Substitutions in a nanobody against an Entamoeba export protein

The target is the NTF2-related export protein from Entamoeba: MSSAEESITQTAIAAHEFVQLYYALFQSRVDELLKMYHQQAVSNWNGNFFSGIAQIRNHLISLTPGKYDIETYDSQPIGDLAQGGSLLFIVTGRVKYNNNENNSREFYHQFILSRSSENVWFIVSENFRLLR

The starting binder is a nanobody, numbered sequentially along its chain: EVQLVESGGGLVQPGGSLRLSCAASGFSSGDYNMAWFRQAPGKEREFVAESLIGGGTNYGASVVGRFTMSRDDSKNTVYLQMNSLRAEDTAVYYCAAILRLGGGRLPAYWGQGTLVTVSS

Predicted starting complex, target first:
């Protein structure tokens, strides 16, 4: 197996692992989810901008609880990962409120992850959009 | 439920030693890279040590030569032996289970932390 094929496989596995972790924590352990964010992260939720972990925390705890069904997810590098590049994750799915299929919305969720000087990934940028 | 529980923190004099433990439950520690981080008051969380699946350890520059990380996967536990402690080692120490993304570390699960105070 070539080095490129191994890298593609590792990226696909990473996308699955990240997505499973994020939404598991998002639905049940927001305080632990916040540890995935950089202190200076920025997040946009339906056009509303939140800067820094305190504002992001306040927004996340204010959200109406919902059940998130993931339909698609992708990841790709931004720049050369060996030289400090970032990772882009794109997720689509539906969120169902009040366990009611008639109260569900399509969503798009995007993340950019960057590494610290100690080679630890953090969410630095996030965009969430309810589509319908 | 996945949990990590640190223990072994306390007050120690400069030059002293402590051994921290981190007990995992809800998953097998042998399936993850495991790591120690620390956070001093007013500072960002700092990488301390990592124990790799299959063997091998990595250390932060500030602790190399003084700290030794080990694991006992049969007990689902990792350890941090801290020797030659200095005042700047004062921090809350956290255990984490690590996912690898593109050669980087993504801490997936964290313990609650154990306080180490180095003071005369």
């Amino acid at each position: 197996m070539s080095s490129a094929e191994e890298s593609i496989t590792q990226t696909a596995i990473a996308a699955h692992e990240f997505v499973q972790l994020y939404y598991a924590l998002f639905q049940s352990r927001v305080d632990e989810l916040l540890k995935m964010y950089h202190q200076q992260a920025v997040s946009n939720w339906n056009g509303n901008f939140f800067s820094g972990i305190a504002q992001i925390r306040n927004h996340l705890i204010s959200l109406t609880p919902g059940k998130y069904d993931i339909e698609t997810y992708d990841s790709q590098p931004i720049g050369d990962l060996a030289q400090g590049g970032s990772l882009l994750f794109i997720v689509t799915g539906r969120v169902k409120y009040n366990n009611n299929e008639n109260n569900s919305r399509e969503f798009y969720h995007q993340f950019i992850l960057s590494r610290s000087s100690e080679n630890v990934w953090f969410i630095v940028s996030e965009n969430f959009r309810l589509l319908r | 439920e996945v949990q990590l529980v640190e223990s072994g923190g306390g007050l120690v004099q400069p030059g002293g030693s402590l051994r921290l433990s981190c007990a995992a439950s809800g998953f097998s520690s042998g399936d993850y890279n495991m790591a120690w981080f620390r956070q001093a008051p007013g500072k960002e969380r700092e990488f301390v040590a990592e124990s790799l699946i299959g063997g091998g350890t990595n250390y932060g520059a500030s602790v190399v030569g003084r700290f030794t990380m080990s694991r006992d996967d049969s007990k689902n536990t990792v350890y941090l032996q801290m020797n030659s402690l200095r005042a700047e080692d004062t921090a809350v120490y956290y255990c984490a289970a690590i996912l690898r993304l593109g050669g980087g570390r993504l801490p997936a699960y964290w313990g609650q932390g154990t306080l180490v105070t180095v003071s005369s």

All structures and binding effects here are computed predictions rather than laboratory measurements.

Q: The binder's Leu101, in the CDR3 loop, packs against target Ala14, Leu87 and Trp121 and hydrogen-bonds to Trp121 through the backbone. True or false: p.Leu101Gly would cost predicted binding.

A: True, and the predicted loss is large. The variant has no reliable pose. Glycine removes the hydrophobic side chain and loosens the loop, probably depriving it of an anchor.

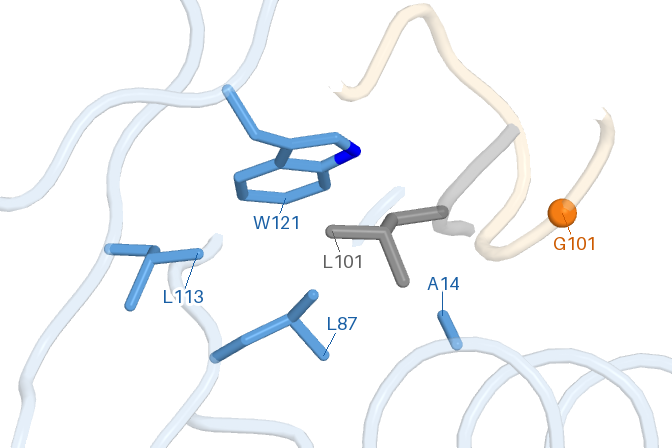
The p.Leu101Gly site near target Ala14, Leu87 and Trp121, with the old side chain gray, the new one orange and target residues blue. Only one of the repeated predictions is pictured each time, with dashes for its possible hydrogen bonds; only those that persist from model to model count as bonds in the text.

Q: What would you expect if the same leucine, nestled against target Ala14, Leu87 and Trp121, underwent p.Leu101Met?

A: Expect stronger binding; this becomes the running best. Met101 keeps those contacts and adds target Phe89, suggesting that a longer, flexible side chain fills the hydrophobic pocket better. Elsewhere, a close approach of like charges, binder Glu46 and target Glu118, disappears.

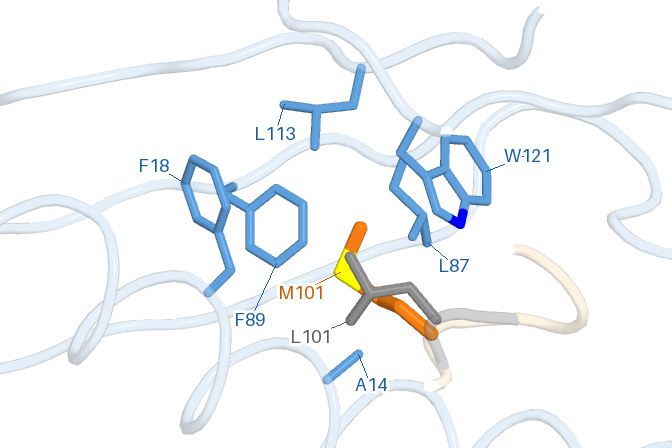
The p.Leu101Met substitution among target Ala14, Leu87, Phe89 and Trp121.

Q: In CDR3, Arg105 hydrogen-bonds to the backbone of target Glu118, pairs backbones with Asn119 and Trp121, and rests against Val120. Binder Tyr109 grazes target Leu21. Weaker or stronger: the binder with p.Arg105Lys and p.Tyr109Ile?

A: Much weaker, by prediction. The pose changes, leaving Lys105 only skimming target Leu21, and Ile109 skimming Gln10 and Ile13. Lysine keeps the charge but may not reproduce arginine's hydrogen bonding, though either substitution could be responsible.

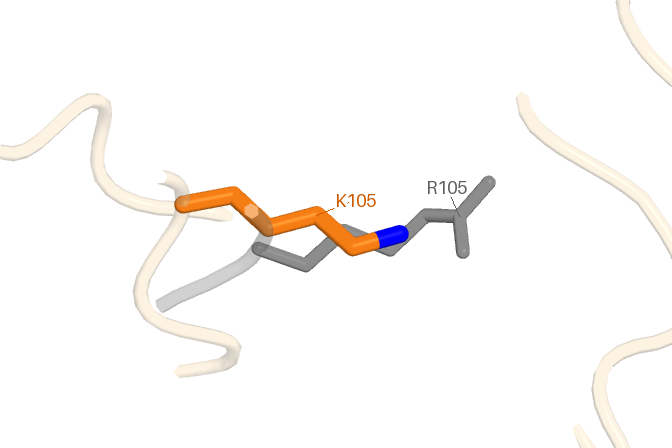
The p.Arg105Lys substitution, with no target residue near enough to draw.

Q: Gly104 in CDR3 lightly touches target Arg115, Asn119 and Trp121. Choose one label for p.Gly104Ser: beneficial, detrimental or neutral.

A: Strongly detrimental in the prediction, with no dependable pose. The loop may have no room for a side chain here, or may need a backbone bend that favors glycine.

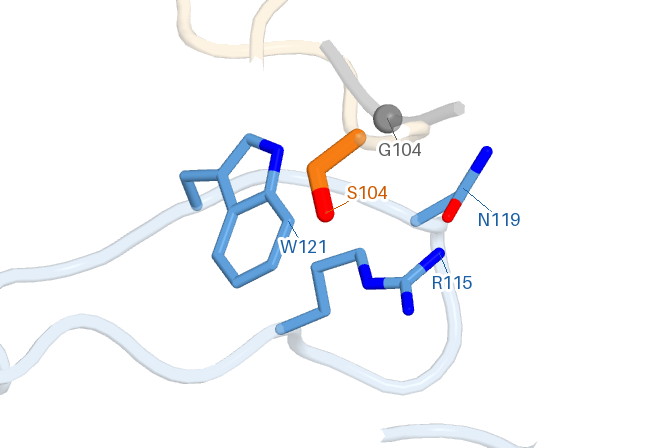
The p.Gly104Ser substitution beside target Arg115, Asn119 and Trp121.

Q: Arg100 in CDR3 makes no lasting contact with the target. Is p.Arg100Thr an upgrade over the running best for predicted binding?

A: Yes, it's a predicted upgrade and is carried forward. Thr100 makes no lasting contact either, so contacts don't explain the gain. A shorter, beta-branched residue might steady the loop.

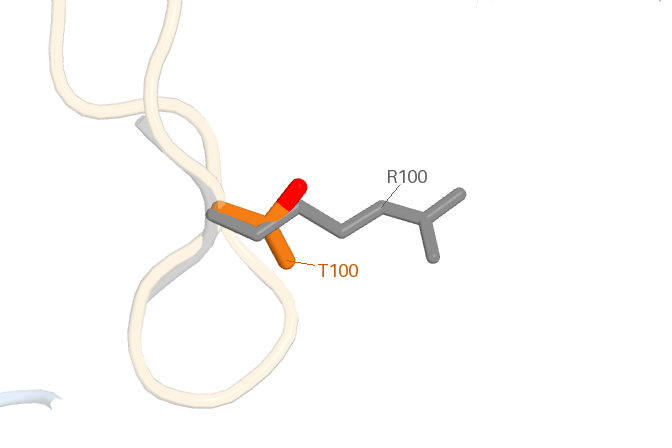
The p.Arg100Thr substitution, with no target residue within drawing range.

Q: Pro107 in CDR3 lies against target Val120. Does p.Pro107Asp do anything to predicted binding at all?

A: Yes, it sharply weakens predicted binding, and no convincing pose emerges. A charged carboxylate is probably a poor partner for valine, which cannot replace the hydrogen bonds it would make with water.

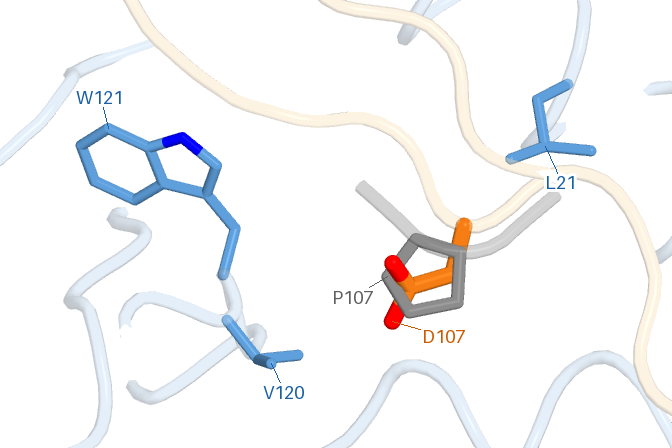
The p.Pro107Asp substitution near target Leu21, Val120 and Trp121.

Q: In CDR3, Leu99 packs against target Glu17, while Gly102 brushes target Leu81, Arg115 and Trp121. True or false: p.Leu99Tyr with p.Gly102Ser would cost predicted binding.

A: True, predicted binding falls steeply, and the pose becomes uncertain. Both substitutions add bulk and could crowd the loop, but their effects can't be separated.

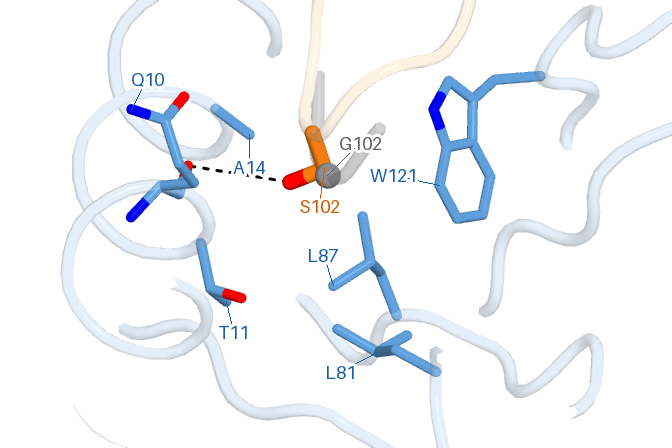
The p.Gly102Ser substitution near target Ala14, Leu81, Leu87 and Trp121.

Q: Gly54 in CDR2 has no steady target contact, and binder Pro107 still sits against target Val120. What would you expect from p.Gly54Ser with p.Pro107Ile?

A: Expect stronger binding; both join the running best. Ser54 makes no steady contact, while Ile107 keeps the packing with Val120. Isoleucine plausibly suits that nonpolar neighbor, but neither substitution is tested alone, so the credit stays with the pair.

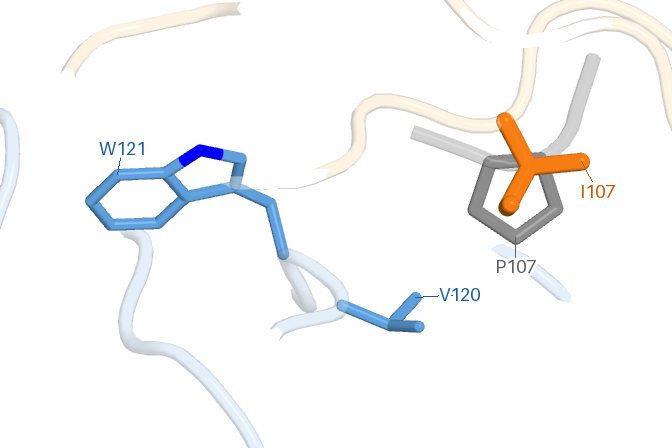
The p.Pro107Ile substitution beside target Val120 and Trp121.

Q: Binder Arg105 now packs against target Asn119 as well as Val120, and retains its hydrogen bonds to the backbones of Glu118, Asn119 and Trp121. Weaker or stronger: the binder with p.Arg105Val?

A: Far weaker, as modelled. Val105 preserves the backbone pairing with Asn119 and Trp121 but loses the packing and the bond to Glu118. Backbone pairing alone seems insufficient without arginine's reach and polar tip.

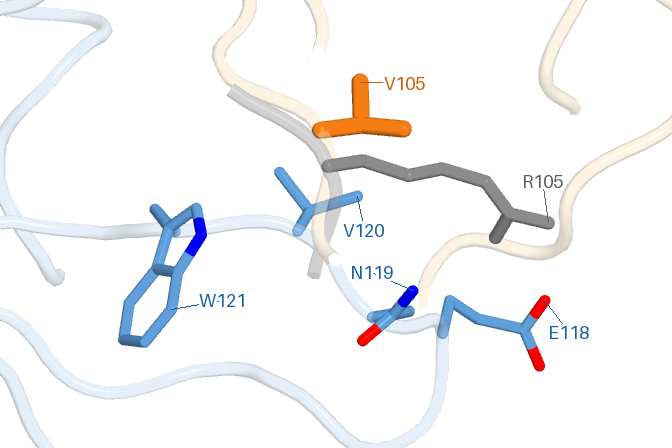
The p.Arg105Val substitution alongside target Glu118, Asn119, Val120 and Trp121.

Q: Binder Met101 contacts target Ala14, Leu87, Phe89 and Trp121, while binder Arg105 runs along target Glu118 to Trp121. Is p.Met101Tyr with p.Arg105Val beneficial, detrimental or neutral?

A: Heavily detrimental to predicted binding, with no trustworthy pose. Valine at 105 is costly by itself but leaves a pose, so the further disruption suggests that tyrosine's rigid, polar-tipped ring fits the pocket poorly.

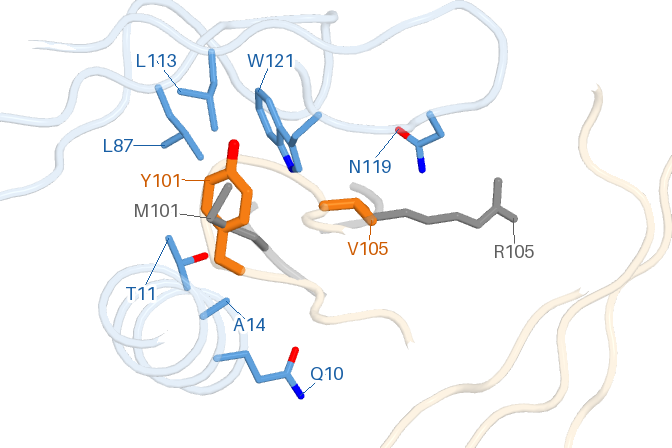
The p.Met101Tyr and p.Arg105Val substitutions, with target residues including Ala14, Leu87, Asn119 and Trp121.

Q: Binder Ile107 rests on target Val120. Is p.Ile107Phe an upgrade over the running best in the prediction?

A: No, it's a large predicted downgrade. Phe107 still meets Val120, but binder Arg105 stops packing against target Asn119. The ring may nudge the loop out of place, so size and shape appear to matter alongside hydrophobicity.

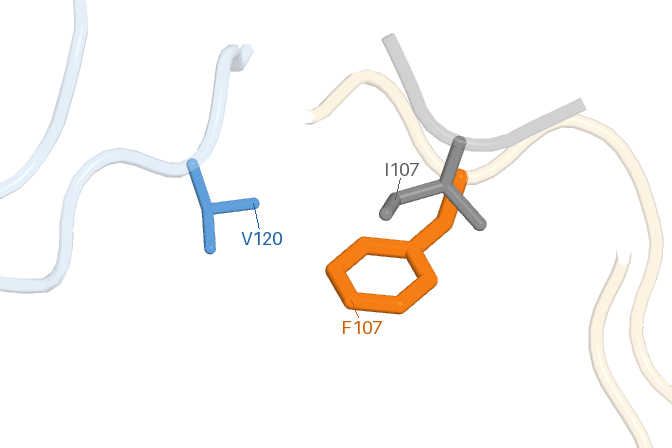
The p.Ile107Phe substitution next to target Val120.

Q: In the running best, CDR3's Leu106 packs against Phe18 on a target helix. Does p.Leu106Ile do anything to predicted binding?

A: Yes, it greatly weakens predicted binding. Ile106 keeps Phe18 and adds target Trp121, yet binder Arg105 again loses its packing with Asn119. Branching closer to the backbone may distort this stretch, outweighing the extra contact.

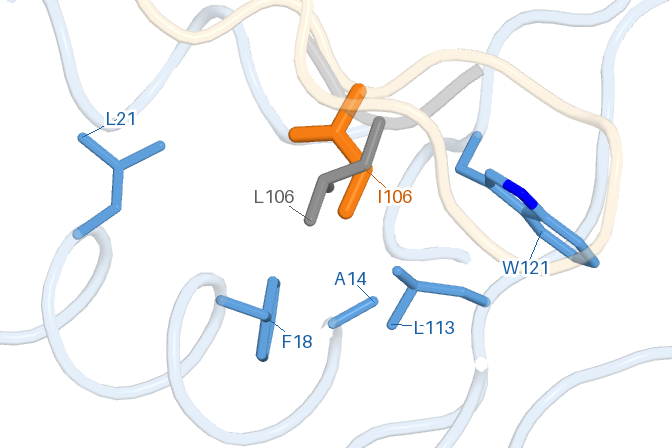
The p.Leu106Ile substitution near target Phe18, Leu21 and Trp121.

Q: In CDR3, Ile98 has no consistent target contact, and Leu99 lies against target Glu17. True or false: p.Ile98Val with p.Leu99Ile would cost predicted binding.

A: False; predicted binding improves, and both are carried forward. Val98 still lacks steady contact, Ile99 keeps Glu17, and binder Leu106 now also packs against target Trp121. The pair may seat the loop better, though their shares are unknown.

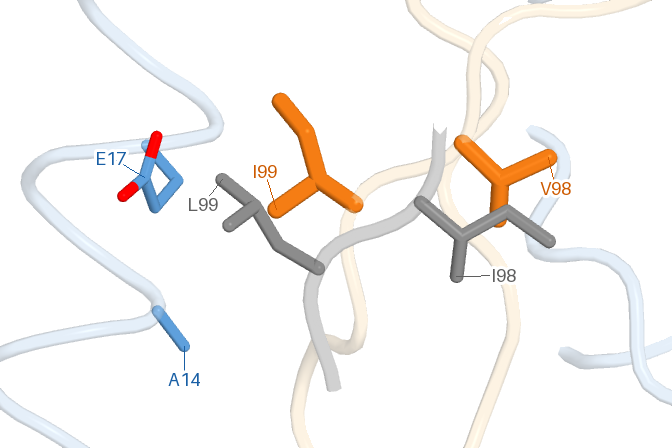
The p.Ile98Val and p.Leu99Ile substitutions, with target Ala14 and Glu17.

Q: Binder Gly104 still just brushes target Arg115, Asn119 and Trp121. What would you expect if p.Gly104Ile were applied?

A: Expect much weaker binding, with no credible pose. Polar serine and hydrophobic isoleucine fare alike, which points to limited space or backbone geometry as the likely constraint.

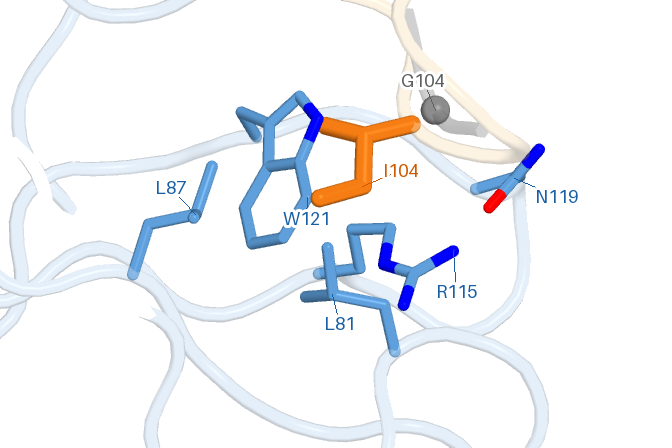
The p.Gly104Ile substitution near target Arg115, Asn119 and Trp121.

Q: In CDR3, Ile99 contacts target Glu17 and Ala108 contacts target Leu21. Weaker or stronger: the binder with p.Ile99Tyr and p.Ala108Leu?

A: Far weaker in the prediction. Tyr99 packs against target Ile13 and Ala14 instead, Leu108 only grazes Glu17 and Leu21, and binder Arg105 loses its packing with Asn119. Added bulk may push the loop off the helix, though neither substitution can be blamed alone.

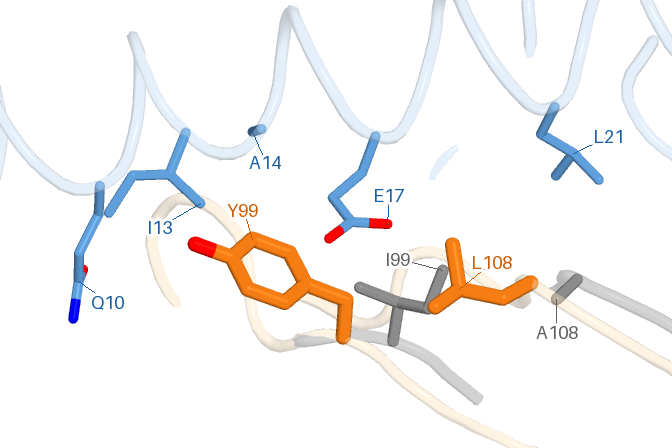
The p.Ile99Tyr and p.Ala108Leu substitutions near target Ile13, Ala14, Glu17 and Leu21.

The overall best carries p.Gly54Ser, p.Ile98Val, p.Leu99Ile, p.Arg100Thr, p.Leu101Met and p.Pro107Ile. Its modelled interface is confident, and it is predicted to bind far better than the starting nanobody.

Its sequence is: EVQLVESGGGLVQPGGSLRLSCAASGFSSGDYNMAWFRQAPGKEREFVAESLISGGTNYGASVVGRFTMSRDDSKNTVYLQMNSLRAEDTAVYYCAAVITMGGGRLIAYWGQGTLVTVSS

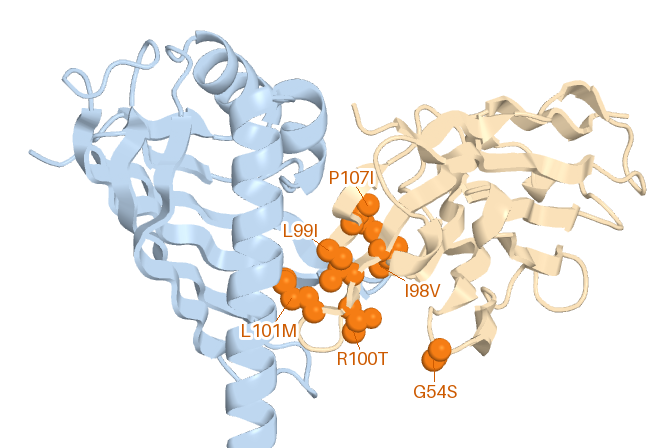
The final complex, with the target pale blue, the binder pale orange and side chains that differ from the start as orange spheres.

The predictions favor a CDR3 that fills the target's hydrophobic pocket while hydrogen-bonding along target Glu118 to Trp121. They prefer flexible, nonpolar methionine at binder position 101, against target Ala14, Leu87, Phe89 and Trp121. At 105 they favor arginine, for its reach to Glu118, and at 106 leucine, against Phe18, Leu21 and Trp121. Medium aliphatic side chains suit binder positions 99 and 107, facing target Glu17 and Val120, while small Ala108 meets Leu21. From the binder's framework, Val2, Phe37, Phe47 and Trp110 add contacts with target Arg29, Val120, Glu118 and Lys35, respectively.

The predictions also favor threonine over arginine at binder position 100, and keeping Gly104 beside Gly103, whose backbone bonds to target Asn119. They disfavor stripping the side chain from 101, shortening 105, swapping in isoleucine at 106, and putting aspartate or phenylalanine at 107. Tyrosine at 99 or 101, serine at 102, leucine at 108 and isoleucine at 109 also warrant caution, though each appears only alongside another substitution.